Editing a minibinder against adenylate kinase

The starting design is a three-helix minibinder of 93 residues, and the model cannot settle on where it sits against its target, a eukaryotic adenylate kinase. All structures here are computer models, and every effect on binding is predicted from their interfaces rather than measured.

Target sequence: MAGSSGSASLEDVPSIHLMTELLRRMKCASKPDKHLILIGPPGSGKGTQSPIIKDEYCLCHLATGDMLRAAVAAKTPLGVKAKEAMDRVFIYLFYTLPHTVLYCMLPCFLLISFYFQGELVSDDLVVGIIDEAVKKPSCQKGFILDGFPRTVVQAQKLDEMLEKQGAKIDKVLNFSIDDSILEERITGRWIHPSSGRSYHTKFAPPKVAGIDDVTGEPLIQRKDDTTAVLKSRLEAFHKQTKPVIDYYSKKKIVADLQAEKSPKEVTEEIQKVLSS

Starting design: MTPEEKEKESELKRLFDKFTAILKGIAEGKLKHSPEVLAKLVDISHKMERLFMIFMSLLYTDDYEEEKKLLKEFNEVAKELNEDIEKVEKEVS

Here is the predicted structure of the unmutated complex.
Amino acid sequence: MAGSSGSASLEDVPSIHLMTELLRRMKCASKPDKHLILIGPPGSGKGTQSPIIKDEYCLCHLATGDMLRAAVAAKTPLGVKAKEAMDRVFIYLFYTLPHTVLYCMLPCFLLISFYFQGELVSDDLVVGIIDEAVKKPSCQKGFILDGFPRTVVQAQKLDEMLEKQGAKIDKVLNFSIDDSILEERITGRWIHPSSGRSYHTKFAPPKVAGIDDVTGEPLIQRKDDTTAVLKSRLEAFHKQTKPVIDYYSKKKIVADLQAEKSPKEVTEEIQKVLSS
Amino acid sequence: MTPEEKEKESELKRLFDKFTAILKGIAEGKLKHSPEVLAKLVDISHKMERLFMIFMSLLYTDDYEEEKKLLKEFNEVAKELNEDIEKVEKEVS
């Protein structure tokens, strides 16, 4: 878009777009910096609250899976190391196949080999990816980190990386909800497959039980919404997250949110926590 | 990792090992190849990379609906990939 002359690029941008962006930047400049971690089980309302917090504090949302996938695709740390660590199989390929064929296959072979050798998903690599992401201008006011850390070692390395930048995690928002309440929310869900409309037997019932209000077609309960599947997922979640929550609780930065409350009440609780 | 994620990791490993065994056999002169086989191997490598990217996304998603979409996509790509590899194995054996 911007050519060698910056003035020509701005003249082509509609005035309403420039005014909207300027107003956004002015509002964001007055916001306090926030470095947040969100922890919560599936269905806890974490996904509902994250955009609200992001918009209010002008934070970037760092979904670790997306960042890791992007870094692997961009090959910033892997490509250099993988070339240097190439094994004998790669050497054979270089001598026997046309270079054009080899070049097309190289990303697959390097990435997957490096992953199975344990080099791709080290805690240091993941923290390094987050380090690069938080330096982006969109993260200047802070971030919401989602899906990381998943271990105490990762949490410690994250804290060390932030400390070198003069920053720290300000709050860990723990979306706390009794498993029985979450089970009721999820196991009562029924959907109309073709439209995606969802109902709840207690909180948003269809007009006729088991029947979509619009089409008259049957509703289904998804397999993953059954009690047995949900219980197994909740056990794995709690086992994984308990040590991380304990680690940050010792630093006195964990805020336990009563996630069984309405979305508006949870938003108010978050605002109170982040204002103090 | 969940048990389902471990299962997908093992399937990815199995497919990758079969693919690299073909490449090694060609490199050592034990398997013959043609421009058509090489084109198929390039296509297989692209599908393998796509499968790996799906797997990586699966490891780090905590969105329930995205997880279900990723699992379905993984299974579809893995099935196609297995069929393509088996065809090439027969062509070069």

Edits always refer to the binder. Each mutant is made from the running best and compared with it, beginning with the starting design.

Mutant 1. Problem: What does L12K, in the first helix, do to predicted binding? Solution: It brings a predicted loss and is dropped. A hydrophobic side chain becomes a charged one, but neither version has a reliable placement, so contacts cannot explain the result.

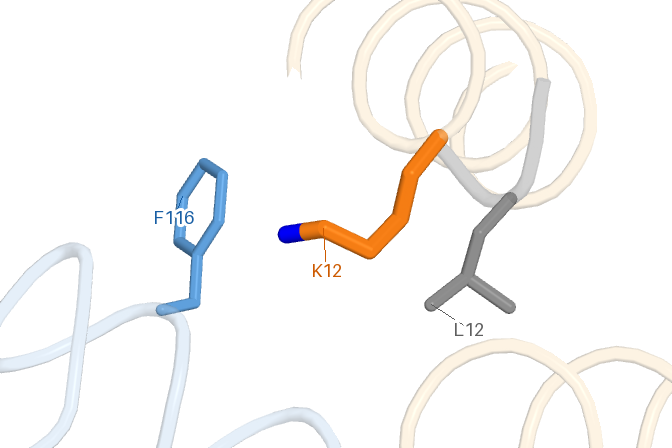
L12K near target Phe116, with the old side chain gray, the new one orange and target residues blue. These views use one predicted model apiece and draw its polar contacts as dashes; some don't hold up in repeat predictions, and the text doesn't count them.

Mutant 2. Problem: How does E28Y, further along that helix, fare? Solution: It ranks about the same and is not kept. Glu28 had no dependable position on the target, whereas the new tyrosine lies against target Tyr92. Aromatic rings often pair well, yet this contact brings no predicted benefit.

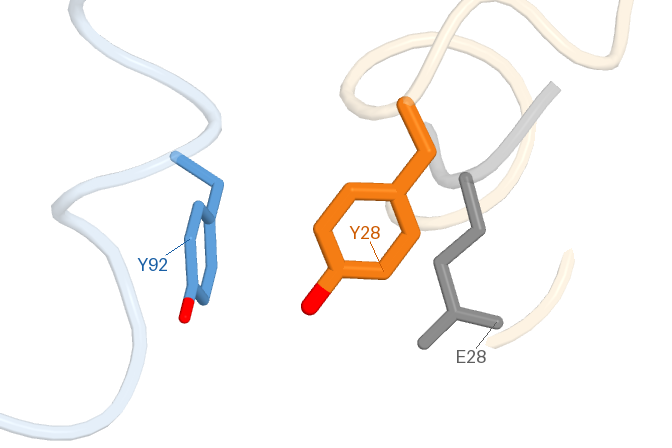
E28Y with target Tyr92.

Mutant 3. Problem: What follows from E49T, in the second helix? Solution: Predicted affinity is essentially unchanged, and the starting design stays. Glu49 had no settled partners, and the shorter, uncharged threonine only grazes target Pro107, Cys108 and Leu111, perhaps too lightly to matter.

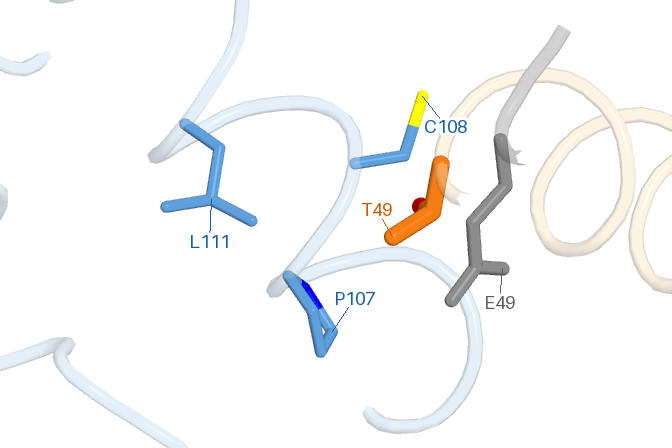
E49T with target Pro107, Cys108 and Leu111.

Mutant 4. Problem: And E49Q, at the same position? Solution: The predicted effect is neutral, so the edit is set aside. Glutamine keeps the length of glutamate without its charge, and the binder's placement remains uncertain. Neither replacement suggests that this charge holds the starting design back.

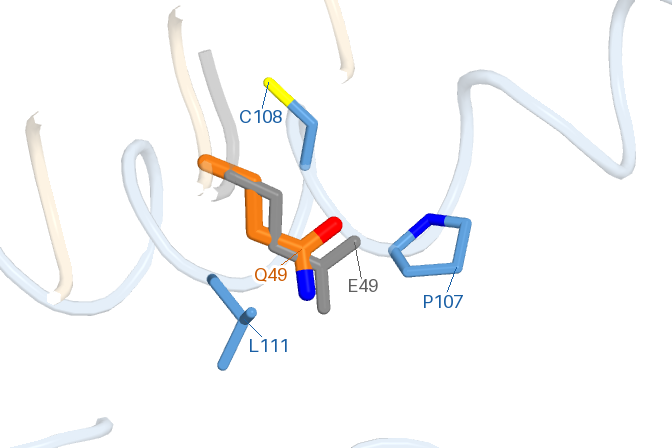
E49Q near target Pro107, Cys108 and Leu111.

Mutant 5. Problem: What happens when K13P and E28M are combined in the first helix? Solution: The mutant ranks worse and is discarded. There are no trustworthy contacts before or after. Proline lacks the backbone hydrogen that a helix needs, so it may disturb the fold, but the two edits cannot be judged separately.

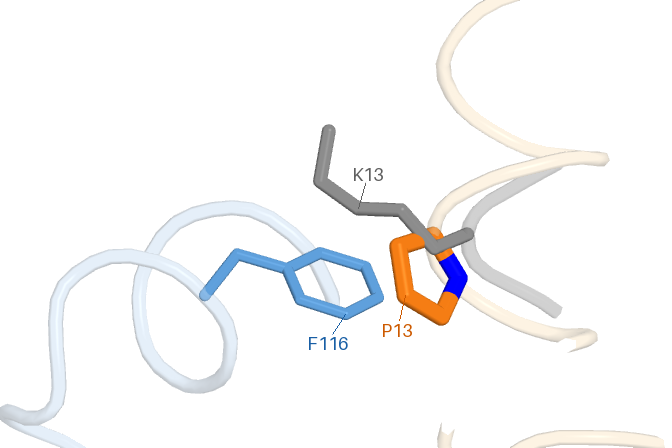
K13P near target Phe116.

Mutant 6. Problem: How does the model respond to M1K, in the loop at the start of the chain? Solution: It predicts no real change, and Met1 stays. The binder is still unplaced, and chain ends are often mobile enough to tolerate an added charge.

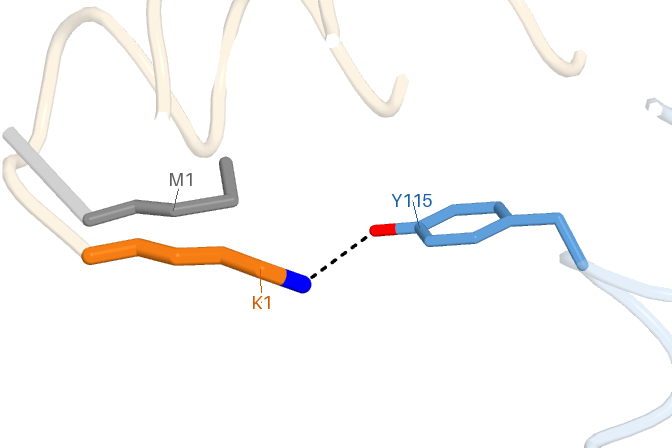
M1K near target Tyr115.

Mutant 7. Problem: What comes of F52V with F55V, both in the second helix? Solution: This mutant ranks level with the running best and is left behind. Two large rings become small branched side chains. With neither design reliably docked, the result says little about what these positions would need in a formed interface.

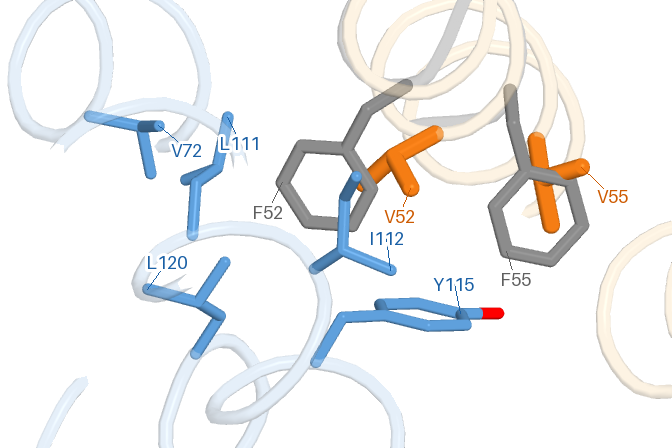
F52V and F55V near target Val72, Leu111, Ile112, Tyr115 and Leu120.

Mutant 8. Problem: What is the effect of F19W, in the first helix? Solution: There is a clear predicted gain, and this mutant becomes the running best. With Phe19 the binder had no settled position. Trp19 now rests on Met105, Cys108 and Phe109, a hydrophobic patch on a target helix. Its broader ring probably covers enough of that patch to anchor the binder.

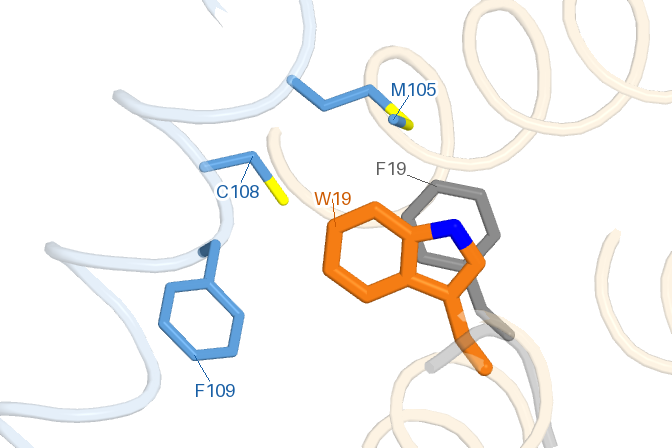
F19W with target Met105, Cys108 and Phe109.

Mutant 9. Problem: With Trp19 in place, how does Y64F in the third helix compare? Solution: It ranks about equally, so Tyr64 is retained. The tyrosine hydrogen-bonds to the backbone of target Asp224 and touches Asp224, Asp225 and Arg233. Phenylalanine loses that bond and lies against Pro42, Ile186, Leu230 and Arg233, while binder Met56 picks up target Val121. The more hydrophobic packing may offset the missing bond.

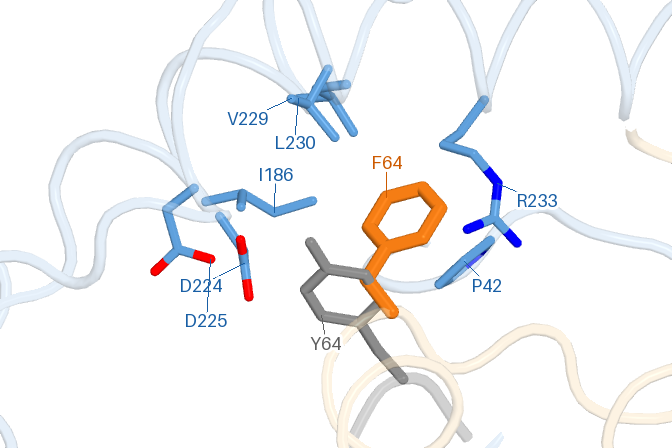
Y64F with target Pro42, Ile186, Asp224, Asp225, Leu230 and Arg233.

Mutant 10. Problem: What does T61Y do, in the loop between the second and third helices? Solution: Predicted affinity holds steady, and the edit is not carried forward. Threonine and tyrosine both merely brush target Arg150, so the extra bulk finds little use. Elsewhere, binder Glu4 and Glu5 form salt bridges with target Arg233 and Arg150 respectively, and binder Tyr64 leaves target Asp225, with no net predicted benefit.

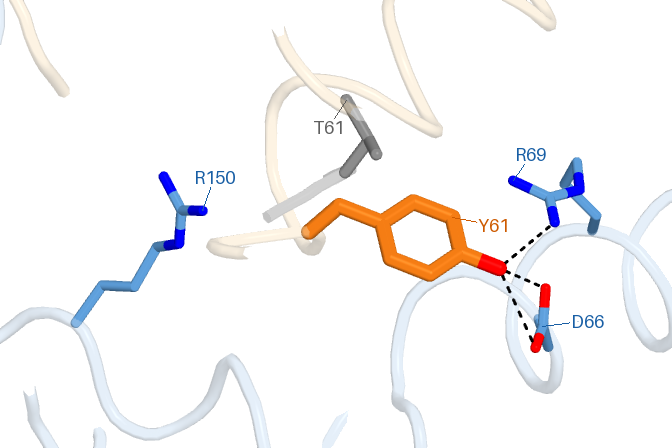
T61Y with target Asp66, Arg69 and Arg150.

Mutant 11. Problem: How does M56I in the second helix fare together with K68I in the third? Solution: The mutant ranks far better and becomes the running best, with both edits kept. Met56 lay on target Tyr115, and Ile56 keeps that contact while also reaching Arg69. Lys68 sat against target Arg222 and Asp224, its positive charge close to the arginine's, whereas Ile68 rests on Val229. Binder Tyr64 moves its hydrogen bond from the target backbone at Asp224 to Thr226 and leaves Asp225 and Arg233, while binder Thr2 meets target Ser232 and Arg233. Trading charge repulsion for hydrophobic contact plausibly helps, though neither edit can be credited alone.

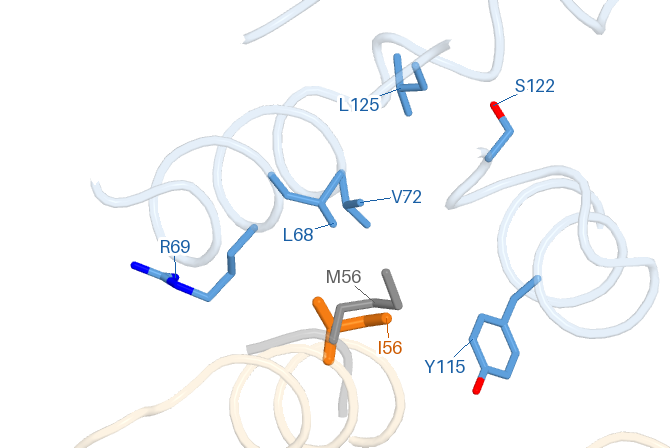
M56I with target Leu68, Arg69, Val72 and Tyr115.

Mutant 12. Problem: What follows from E67Y, also in the third helix? Solution: The predicted effect is positive, making this the new running best. Glu67 touched target Val229 and formed a salt bridge with Arg233. Tyr67 gives up the bridge and packs against both residues. A ring can cover a valine and lie along an arginine, which here seems worth more than the charge pair.

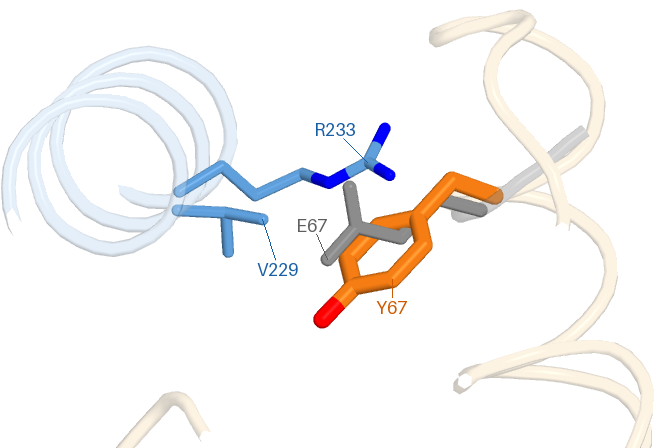
E67Y with target Val229 and Arg233.

Mutant 13. Problem: What does the model make of F52Y, in the second helix? Solution: Predicted affinity is far lower, so Phe52 stays. The phenylalanine nestles among target Leu111, Ile112, Tyr115 and Leu120. Tyrosine loses Leu120 and meets Val72 instead. Its hydroxyl gains no hydrogen bond to the target, and burying an unpaired polar group in this greasy site is probably costly. Valine, tolerated earlier alongside F55V, is nonpolar and was tried before the binder had a settled position.

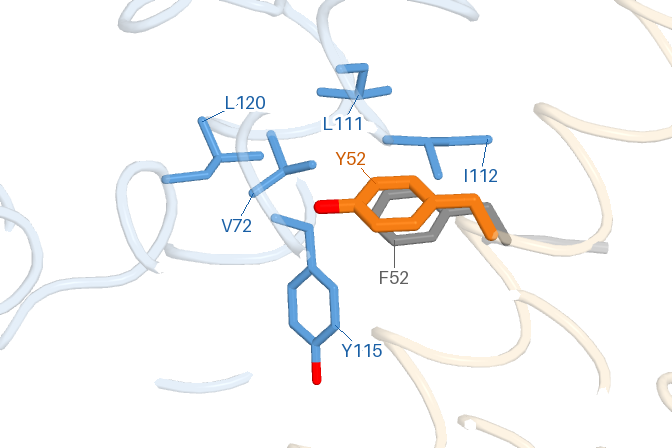
F52Y with target Val72, Leu111, Ile112, Tyr115 and Leu120.

Mutant 14. Problem: How do Y60Q, at the end of the second helix, and Y64A, in the third, fare together? Solution: They bring a large predicted loss, and both are dropped. Tyr60 covered target Gly65, Leu68 and Arg150, but glutamine keeps only Gly65. Tyr64 lay among target Ile186, Thr226, Val229, Leu230 and Arg233, hydrogen-bonding to the backbone of Thr226 and Leu230, while alanine reaches only Leu230. Other contacts shift, including a new salt bridge from binder Glu5 to target Arg233, without making up the difference. Lost ring packing is the likely cause, although each edit's share is unknown.

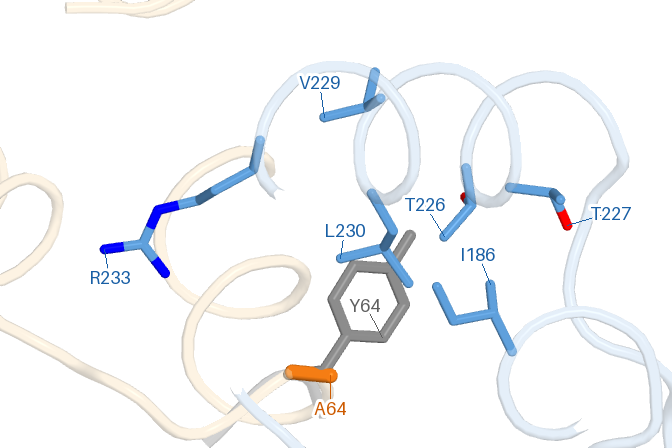
Y64A with target Ile186, Thr226, Val229, Leu230 and Arg233.

Mutant 15. Problem: What is the result of A27E, in the first helix? Solution: By the model, the mutant is about as likely to bind as the running best, and Ala27 remains. Alanine hydrogen-bonds to target Thr96 through its own backbone. Glutamate lies against Leu93, Phe94 and Thr96, bonding to Thr96 and to the backbone there and at Tyr95. The cost of drawing a charged group out of water may cancel these extra contacts.

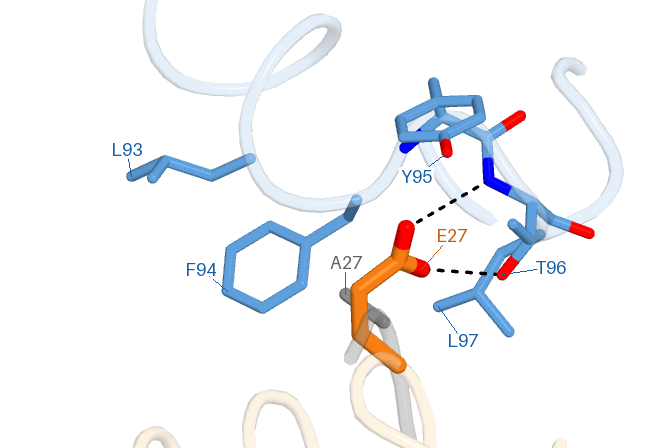
A27E with target Leu93, Phe94, Tyr95 and Thr96.

The best design overall is mutant 12, which carries F19W, M56I, E67Y and K68I. It ranks far better than the start, and the model is confident of its interface.

Final design: MTPEEKEKESELKRLFDKWTAILKGIAEGKLKHSPEVLAKLVDISHKMERLFMIFISLLYTDDYEEYIKLLKEFNEVAKELNEDIEKVEKEVS

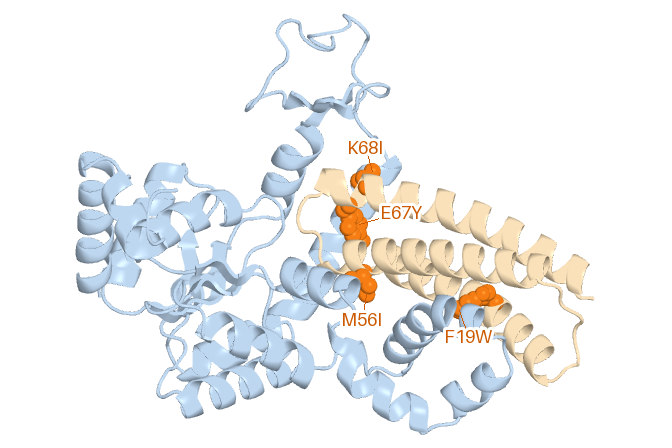
The final complex, with the target pale blue, the binder pale orange and the side chains that differ from the start as orange spheres.

The predictions favor hydrophobic coverage of two target regions. Along the helix from Met105 to Phe116, they favor tryptophan at binder position 19 and phenylalanine at 52. Binder Phe16, Leu23 and Met48 also cover this surface, though they were never varied. Around target Val229, Leu230 and Arg233, they favor an aromatic ring at binder position 64 and tyrosine at 67. Isoleucines at 56 and 68, supported only as a pair, add packing in both regions, and binder Tyr60 covers target Gly65, Leu68 and Arg150.

The predictions argue against a hydroxyl on the ring at 52, removing the rings at 60 and 64 together, and lysine at 12. With less certainty, they discourage proline at 13 and a positive charge at 68, near target Arg222. Extra contacts at the edges, as at binder positions 27 and 28, offer no predicted advantage.